The target is a bacterial nucleotidyltransferase family protein, or possibly one domain of it: MRYLFIGKSGAILLGFPDTTQDADLFVEKDAANARALVHALRSLGFRLTGTEAEEIERGKDFVQLRNGPFDLDLVFAPDGIERFEDAWRRRVMVEGFPVCHLDDIIASKEAARRAKDLESLPRLRAFRDYWRSHRREP

The starting antibody Fv has a heavy chain (HC) and a light chain (LC), each numbered sequentially: VH: EVQLQQSGAELVRPGASVKLSCTTSGFSLTDSFIHWVKQRPEQGLEWIGRLDPEDGETKYDPKFQGKATITVDTSSNTAYLHLSSLTSEDTAVYYCDGERLYGFMDYWGPGTSVTVSS VL: DIVMTQSPSSLTVTTGEKVTMTCKSSQSLLHKELKVNVLTWYQQKPGQSPKLLIYWAVLRKSGVPDRFTGSGSGTDFTLSISGVQAEDLAVYYCQNYYVEPLTFGAGTKLELK

The predicted pose of the binder on its target:
Amino acid sequence: MRYLFIGKSGAILLGFPDTTQDADLFVEKDAANARALVHALRSLGFRLTGTEAEEIERGKDFVQLRNGPFDLDLVFAPDGIERFEDAWRRRVMVEGFPVCHLDDIIASKEAARRAKDLESLPRLRAFRDYWRSHRREP
Amino acid sequence: EVQLQQSGAELVRPGASVKLSCTTSGFSLTDSFIHWVKQRPEQGLEWIGRLDPEDGETKYDPKFQGKATITVDTSSNTAYLHLSSLTSEDTAVYYCDGERLYGFMDYWGPGTSVTVSS
Amino acid sequence: DIVMTQSPSSLTVTTGEKVTMTCKSSQSLLHKELKVNVLTWYQQKPGQSPKLLIYWAVLRKSGVPDRFTGSGSGTDFTLSISGVQAEDLAVYYCQNYYVEPLTFGAGTKLELK
């Protein structure tokens, strides 16, 4: 089963100074992968409806799950990332968890342009800039 | 599993030079800074400098300019600290530390003891 | 360069006590765009390498016990240990992580009596 932490939860795993109780997963759109995911979610305590399981199995672009031990967003086709395999090659492993590269997290939020994404982008860009340039003499 | 391994203890004479190594495993140097930190006996920590393996850029604390040179061999996942013109002030433990994930010095090597003795 | 001043230089306490130590920077460590203070705390036990405890002044590194708390802002920072345990015997360092050179404080030595 292949997936990547993305969104705010992904950024926090990379060290971004924020908190969340939600998780955001970029999931490879593949029938066997999706069926493995449904099985895993049920074993974790998610009470998936028949509709939710079907949506996951066909790789619906975005599925929100609010009926388990934590809130979970599944994204099969995030804006701003052309192919899962490209994000997979750029992934960062954090304590055994696969996470999207920060550039991919930022690109997906830039492309989505939802209100919550626009609110978080300035700090995410500052986080990227801090690591790459800011610690150098101003 | 992330690990940093450092070269063995050095006993050297004043005026000599020494080259310390730090080999990483479990992460790539292309997305991690390597920092070097000095600790004299019963003294605090001093940041020497860091190397960005992505572009090879180095930065040093001004008091180590001319004393320390940081290099890397990415093919062997090994960073080096070269110390020149050694004096008794250079007697210390030298740590390498990996900064991963846009963050912080969080994977420390075991340190290399350098003793400068006449 | 940012000068980091830690106090006290040493503490002697009994297990179960609460301890507080301070770190003061010569310049603000507040990153205005990130809205966080860019300061780290390390623990160095005798004969060991330093270990990251706290980053962004207030966030515990994974695996660090809840008894360790970082606080403060701007130029004044505090590390507190609630209910000190025997394994907390160490020297504690703060570090400017805001701008290079990434200077350390001189440390606070925690001893148990």
């Amino acid at each position: 089963m292949r997936y990547l932490f993305i969104g705010k939860s992904g950024a926090i795993l990379l060290g971004f100074p924020d908190t969340t109780q939600d998780a955001d997963l970029f999931v490879e759109k593949d029938a066997a992968n999706a069926r493995a995911l449904v099985h895993a979610l049920r074993s974790l305590g998610f009470r998936l409806t028949g509709t939710e399981a079907e949506e996951i199995e066909r790789g619906k672009d975005f599925v929100q799950l609010r009926n388990g031990p934590f809130d979970l967003d599944l994204v099969f086709a995030p804006d701003g990332i052309e192919r899962f395999e490209d994000a997979w090659r750029r992934r960062v492993m954090v304590e055994g968890f696969p996470v999207c590269h920060l550039d991919d997290i930022i690109a997906s939020k830039e492309a989505a342009r939802r209100a919550k994404d626009l609110e978080s982008l300035p700090r995410l860009r500052a986080f990227r800039d801090y690591w790459r340039s800011h610690r150098r003499e101003p | 599993e992330v690990q940093l391994q450092q070269s063995g203890a050095e006993l050297v004479r004043p005026g000599a030079s020494v080259k310390l190594s730090c080999t990483t495993s479990g992460f790539s140097l292309t997305d991690s800074f390597i920092h070097w930190v000095k600790q004299r006996p019963e003294q605090g920590l001093e940041w020497i400098g860091r190397l960005d393996p992505e572009d090879g850029e180095t930065k040093y604390d001004p008091k180590f300019q001319g004393k320390a040179t940081i290099t890397v061999d990415t093919s062997s996942n090994t960073a080096y600290l070269h110390l020149s013109s050694l004096t008794s002030e250079d007697t210390a433990v030298y740590y390498c530390d990996g900064e991963r994930l846009y963050g912080f010095m969080d994977y420390w090597g075991p340190g290399t003891s350098v003793t400068v003795s006449s | 360069d940012i000068v980091m001043t830690q106090s006290p230089s040493s503490l002697t306490v009994t297990t179960g006590e609460k301890v507080t130590m301070t770190c003061k920077s010569s310049q603000s460590l507040l990153h205005k765009e990130l809205k966080v203070n860019v300061l780290t705390w390390y623990q160095q036990k005798p004969g060991q390498s330093p270990k990251l405890l706290i980053y962004w002044a207030v966030l515990r590194k994974s695996g660090v016990p809840d008894r360790f708390t970082g606080s403060g802002s701007g130029t004044d920072f505090t590390l507190s240990i609630s209910g000190v345990q025997a394994e907390d015997l160490a020297v504690y360092y703060c570090q400017n992580y805001y701008v290079e050179p990434l200077t350390f404080g001189a440390g606070t030595k925690l001893e148990l009596k």

All structures and changes in binding come from computational prediction, not laboratory measurement.

The first candidate is HC L101T + LC Y98L. HC Leu101, in CDR-H3, rests against target Leu14, Val92 and Val94, while LC Tyr98, in CDR-L3, meets target His134. Computed binding goes down sharply, and the complex is too uncertain to assign new contacts. A smaller, polar threonine may cover the hydrophobic patch poorly, but the lost tyrosine ring could equally be responsible.

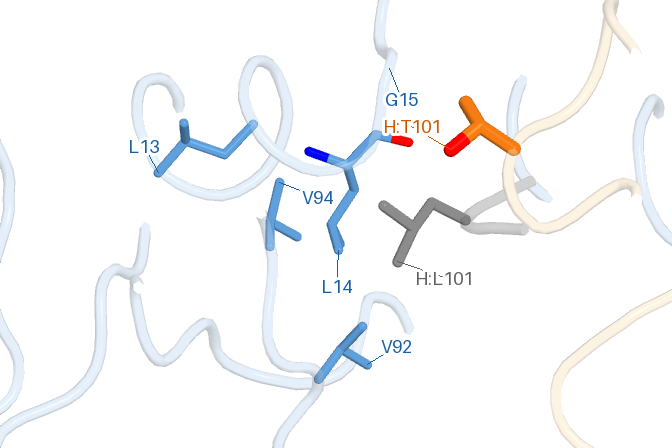
HC L101T is overlaid on the starting pose near target Leu14, Val92 and Val94, with the old side chain gray, the new one orange and the target blue. Each close-up shows one of several predicted models, with close polar atoms joined by dashes; the text follows the consensus of the predictions, so the two can differ.

LC Y98S + E100Y replaces the same tyrosine beside target His134, along with a glutamate that lies against target Arg135 and shares a backbone hydrogen bond with it. By the model, this candidate is far less likely to bind than the starting design. Again no reliable pose emerges. Both candidates so far remove LC Tyr98, which suggests its ring matters, although losing an acid near an arginine could also hurt.

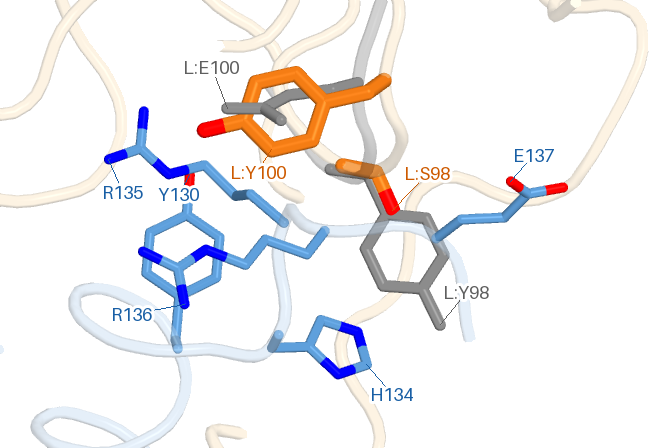
LC Y98S + E100Y is overlaid on the starting pose beside target His134, Arg135 and Arg136.

LC L30Y changes a CDR-L1 residue that has no persistent contact with the target. The substitution is expected to enhance affinity, and this candidate becomes the incumbent. The tyrosine makes no lasting contact either, but HC Phe104 and LC Tyr97 now meet target Trp131. The effect is presumably indirect, perhaps through loop positioning.

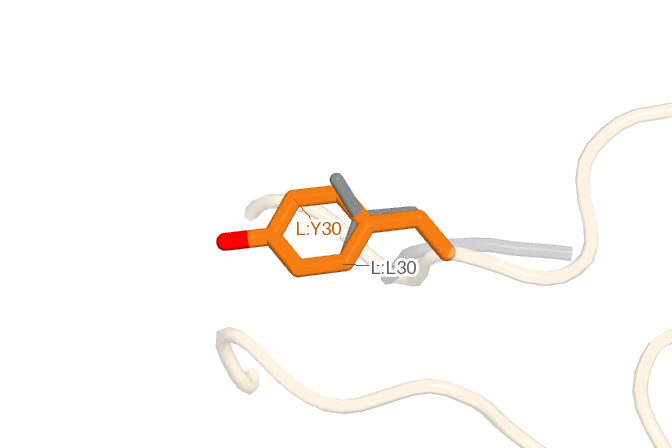
LC L30Y is shown with no target residue near enough to be drawn.

In HC G103V + LC Y97R, the original glycine only grazes target Trp131, while the tyrosine contacts target Trp131 and Arg135 and hydrogen-bonds through its backbone to target Tyr130. Computed binding goes up, and both substitutions are carried forward. HC Val103 reaches target Leu14 and Val92. LC Arg97 keeps the backbone bond, though it places a positive charge near target Arg135. HC Tyr102 also shifts from target Leu14 and Phe127 toward His101, Arg128 and Arg132. Hydrophobic contact from the valine is a plausible benefit, but the two substitutions cannot be separated.

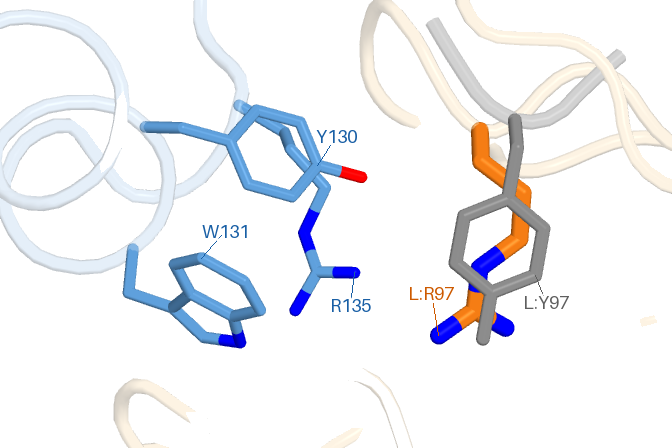
LC Y97R is shown with target Tyr130, Trp131 and Arg135.

HC F33L + LC L34F alters both chains. HC Phe33, in CDR-H1, now touches target His134. LC Leu34, in CDR-L1, nestles against target Pro17, Ala126 and Phe127, with a backbone hydrogen bond to target Arg123. The pair is expected to reduce affinity greatly. HC Leu33 merely brushes target Trp131 and Arg135, whereas LC Phe34 keeps the leucine's contacts and adds target Phe16. New salt bridges from HC Asp52 and Glu54 to target Arg132 evidently do not compensate. Loss of the HC ring's contact is one possible cause.

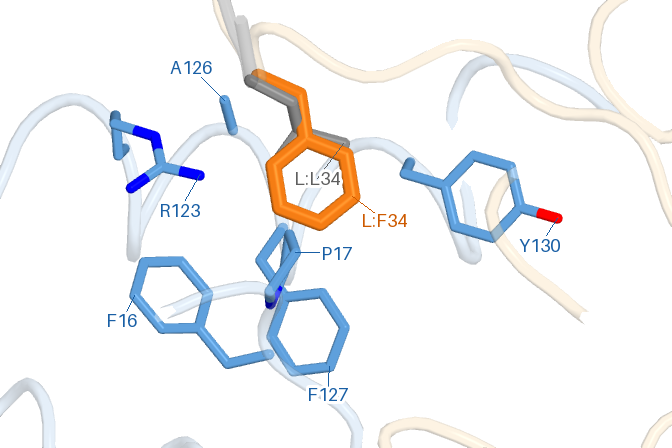
LC L34F is shown among target Phe16, Pro17, Arg123, Ala126 and Phe127.

HC Y102R + LC L34I combines another replacement of that leucine with one in CDR-H3, where HC Tyr102 contacts target His101, Leu102, Arg128, Trp131 and Arg132 and hydrogen-bonds to the last. The model makes this candidate much less likely to bind than the incumbent. LC Ile34 preserves the leucine's contacts and adds target Tyr130. HC Arg102 touches target Val92, His101 and Trp131 but leaves both target arginines, so charge repulsion may contribute.

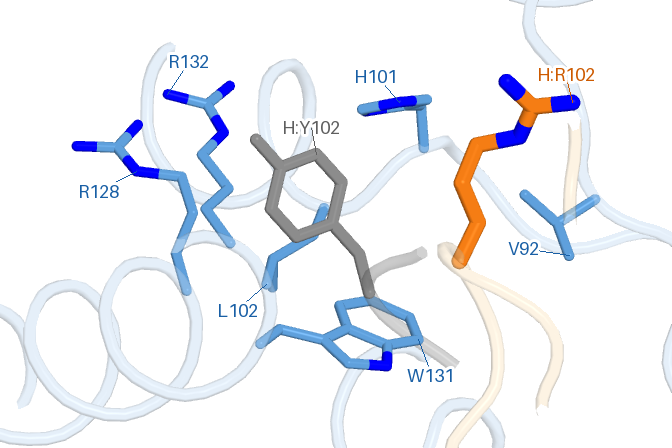
HC Y102R is shown with target His101, Leu102, Arg128, Trp131 and Arg132.

LC K61H replaces a CDR-L2 lysine that only skims target Glu95. Computed binding is essentially unchanged, and the incumbent stays. The histidine has no regular partner, suggesting that this peripheral contact contributes little.

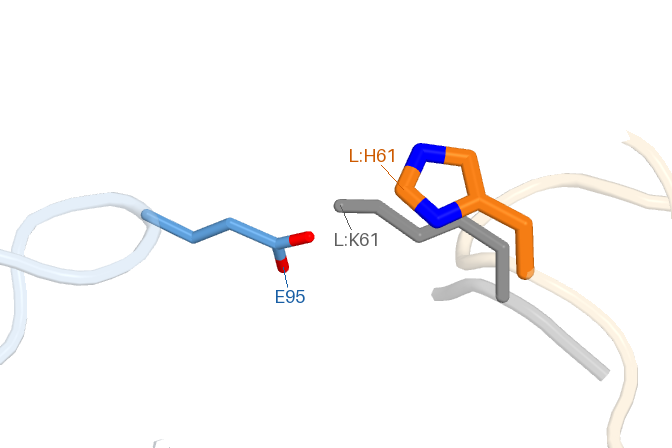
LC K61H is shown near target Glu95.

HC V103A shortens the side chain lying against target Leu14 and Val92. No appreciable change in affinity is expected, and the valine is retained. Alanine still reaches target Leu14, so the contact with target Val92 appears dispensable.

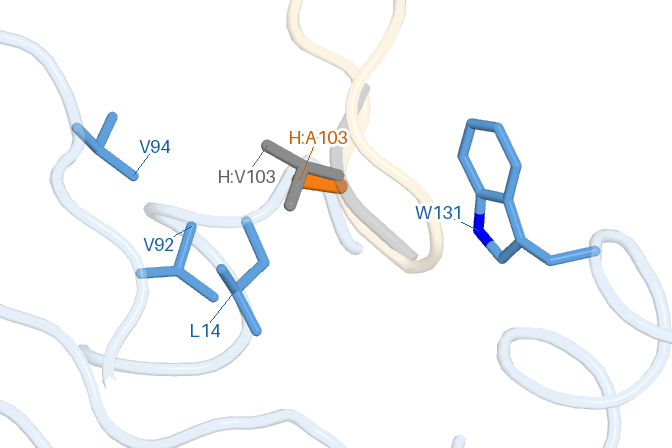
HC V103A is shown with target Leu14, Val92, Val94 and Trp131.

HC E99K + LC L34F reverses the charge of a CDR-H3 glutamate that forms a salt bridge with target Arg135, and again enlarges the leucine beside target Pro17, Ala126 and Phe127. Computed binding goes down steeply, with no dependable pose. Turning attraction to the arginine into repulsion is a likely cause, although LC Phe34 has now appeared in two poorly ranked candidates.

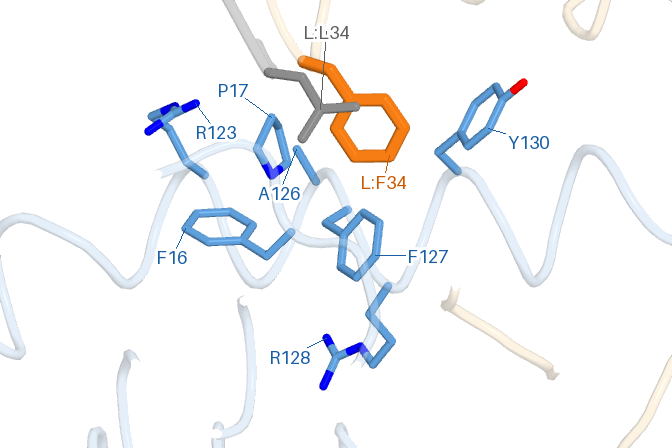
LC L34F is shown with target Pro17, Arg123, Ala126, Phe127 and Tyr130.

HC F104P + LC R97Y restores the LC tyrosine in place of the arginine, whose backbone bonds to target Tyr130. It also replaces a phenylalanine that touches target Trp131 and forms a backbone hydrogen bond with target Leu14. A large reduction in affinity is expected. Both new residues contact target Trp131 and the Tyr130 bond survives, but the Leu14 bond disappears and HC Tyr102 returns toward target Leu14 and Phe127. Proline has no backbone NH and restricts loop shape, which may explain the drop, though the reversion could share in it.

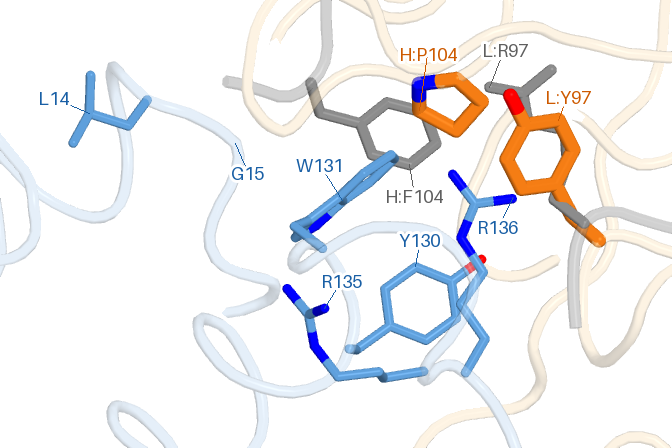
HC F104P + LC R97Y is shown with target Leu14, Tyr130, Trp131 and Arg135.

HC F33L + Y102E removes two rings, one against target His134 and the other spanning target His101, Leu102, Arg128, Trp131 and Arg132. This candidate is far less likely to bind, by the model. HC Leu33 makes only glancing contacts, and HC Glu102 engages just target His101, with a hydrogen bond, forming no salt bridge to the arginines. The backbone bond between LC Glu100 and target Arg135 is also lost. Reduced aromatic contact is a plausible reason, but neither substitution is isolated.

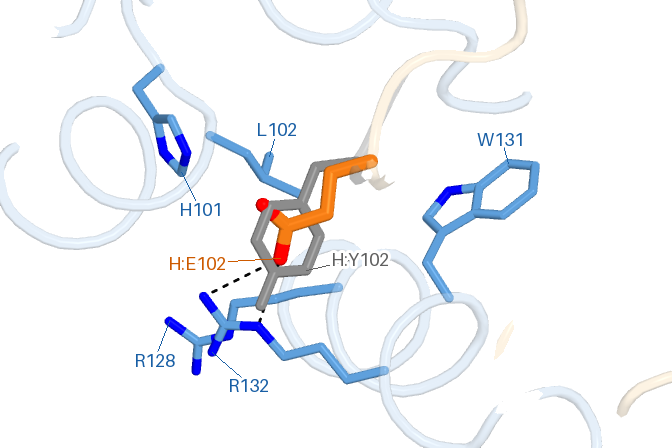
HC Y102E is shown with target His101, Arg128, Trp131 and Arg132.

HC Y102N + LC L59Y changes that same tyrosine together with a CDR-L2 leucine that touches target Pro17. Computed binding holds about level, leaving the incumbent in place. HC Asn102 retains only target Leu102, while LC Tyr59 keeps target Pro17 and adds contact with target Asp18, including a hydrogen bond to its backbone. Either a gain offsets a loss, or the ring at HC 102 matters less than its contacts imply.

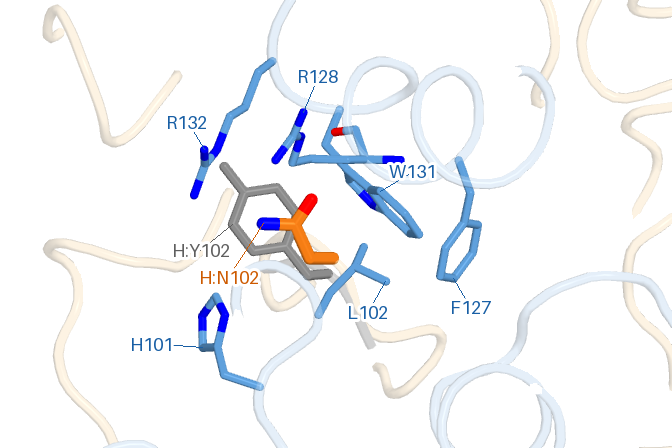
HC Y102N is shown with target His101, Leu102, Trp131 and Arg132.

LC S62R replaces a CDR-L2 serine that hydrogen-bonds to target Glu95. By the model, the candidate is about as likely to bind as the incumbent, and it is not adopted. Arginine forms a salt bridge with the same glutamate, probably trading one polar interaction for another of similar value.

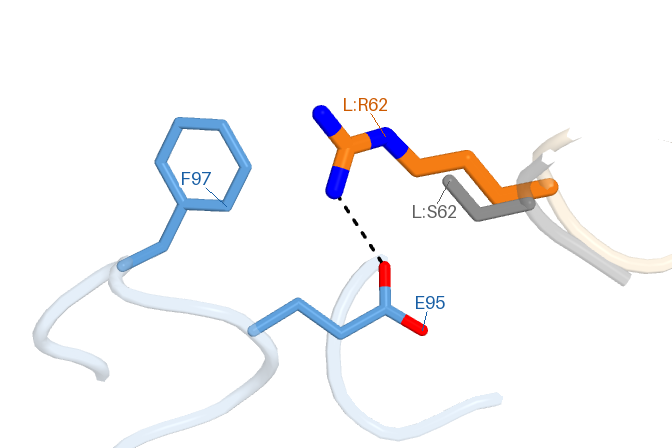
LC S62R is shown with target Glu95 and Phe97.

HC Y102F + LC V99I removes the hydroxyl from the tyrosine bonded to target Arg132 and enlarges a CDR-L3 valine beside target Arg136 and Glu137. Expected affinity stays about the same, as does the incumbent. HC Phe102 keeps the ring's contacts without the hydrogen bond, and LC Ile99 touches only target Glu137. The hydroxyl therefore seems unnecessary.

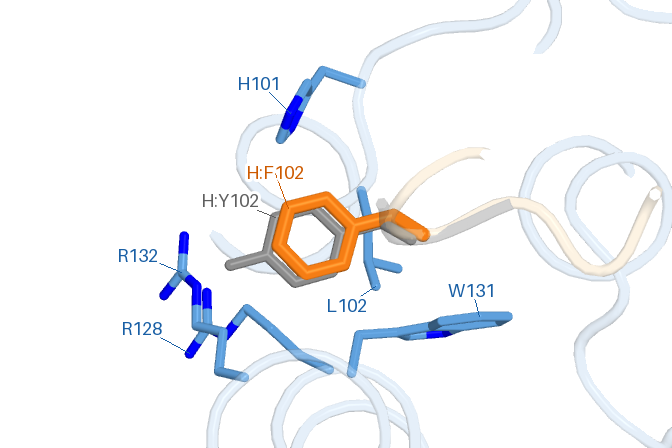
HC Y102F is shown with target His101, Leu102, Arg128, Trp131 and Arg132.

HC L101K + LC V38A replaces the CDR-H3 leucine, which has by now moved from its original hydrophobic patch to target Trp131, and a CDR-L1 valine against target Tyr130. Computed binding goes up, making this the incumbent. Both new side chains touch those partners only lightly. HC Arg50 and Glu57 gain contact with target His134, while LC Leu102 loses target Arg135. The local contacts do not explain the gain, which may reflect a small repositioning of the Fv.

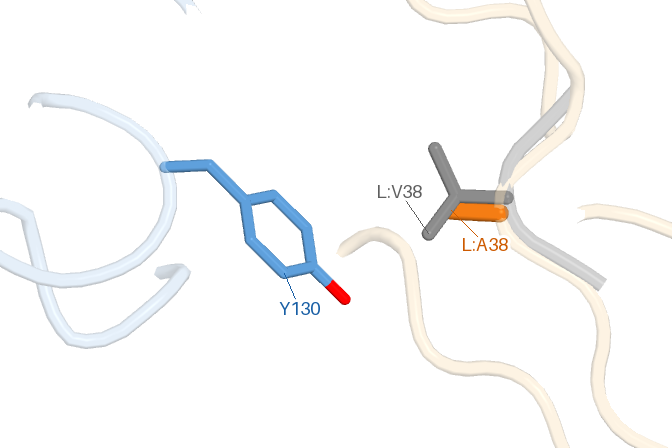
LC V38A is shown beside target Tyr130.

The best design overall carries HC L101K + G103V and LC L30Y + V38A + Y97R. It has a confidently predicted interface and is far more likely to bind than the starting design, by the model. Its sequence is: VH: EVQLQQSGAELVRPGASVKLSCTTSGFSLTDSFIHWVKQRPEQGLEWIGRLDPEDGETKYDPKFQGKATITVDTSSNTAYLHLSSLTSEDTAVYYCDGERKYVFMDYWGPGTSVTVSS VL: DIVMTQSPSSLTVTTGEKVTMTCKSSQSLYHKELKVNALTWYQQKPGQSPKLLIYWAVLRKSGVPDRFTGSGSGTDFTLSISGVQAEDLAVYYCQNRYVEPLTFGAGTKLELK

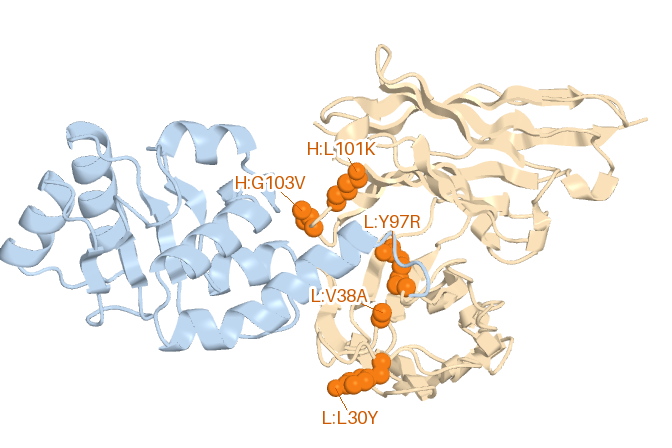
The whole final complex is shown with the target pale blue, the binder pale orange and the side chains that differ from the start as orange spheres.

The predictions favor a binder that covers the target's C-terminal helix and following loop, from Arg123 to Glu137, together with its Leu14 to Pro17 segment. Aromatic HC Phe33 and Phe104 and LC Trp56 meet target Tyr130, Trp131 and His134 between them, and LC Leu34 suits the surface around target Ala126 and Phe127. Acidic HC Glu99 and Glu57 complement target Arg135 and Arg136. Backbone hydrogen bonds from HC Phe104 to target Leu14 and from LC Glu100 to target Arg135 also appear worth preserving.

A small hydrophobic side chain serves at HC 103, and uncharged residues, aromatic or not, appear tolerated at HC 102. The CDR-L2 substitutions near target Glu95 offer no predicted gain, whereas LC Tyr30 helps without direct contact. The predictions disfavor charge at HC 102, lysine at HC 99, proline at HC 104, and replacement of HC Phe33, LC Leu34 or LC Tyr98, although each of these cautions rests on paired substitutions.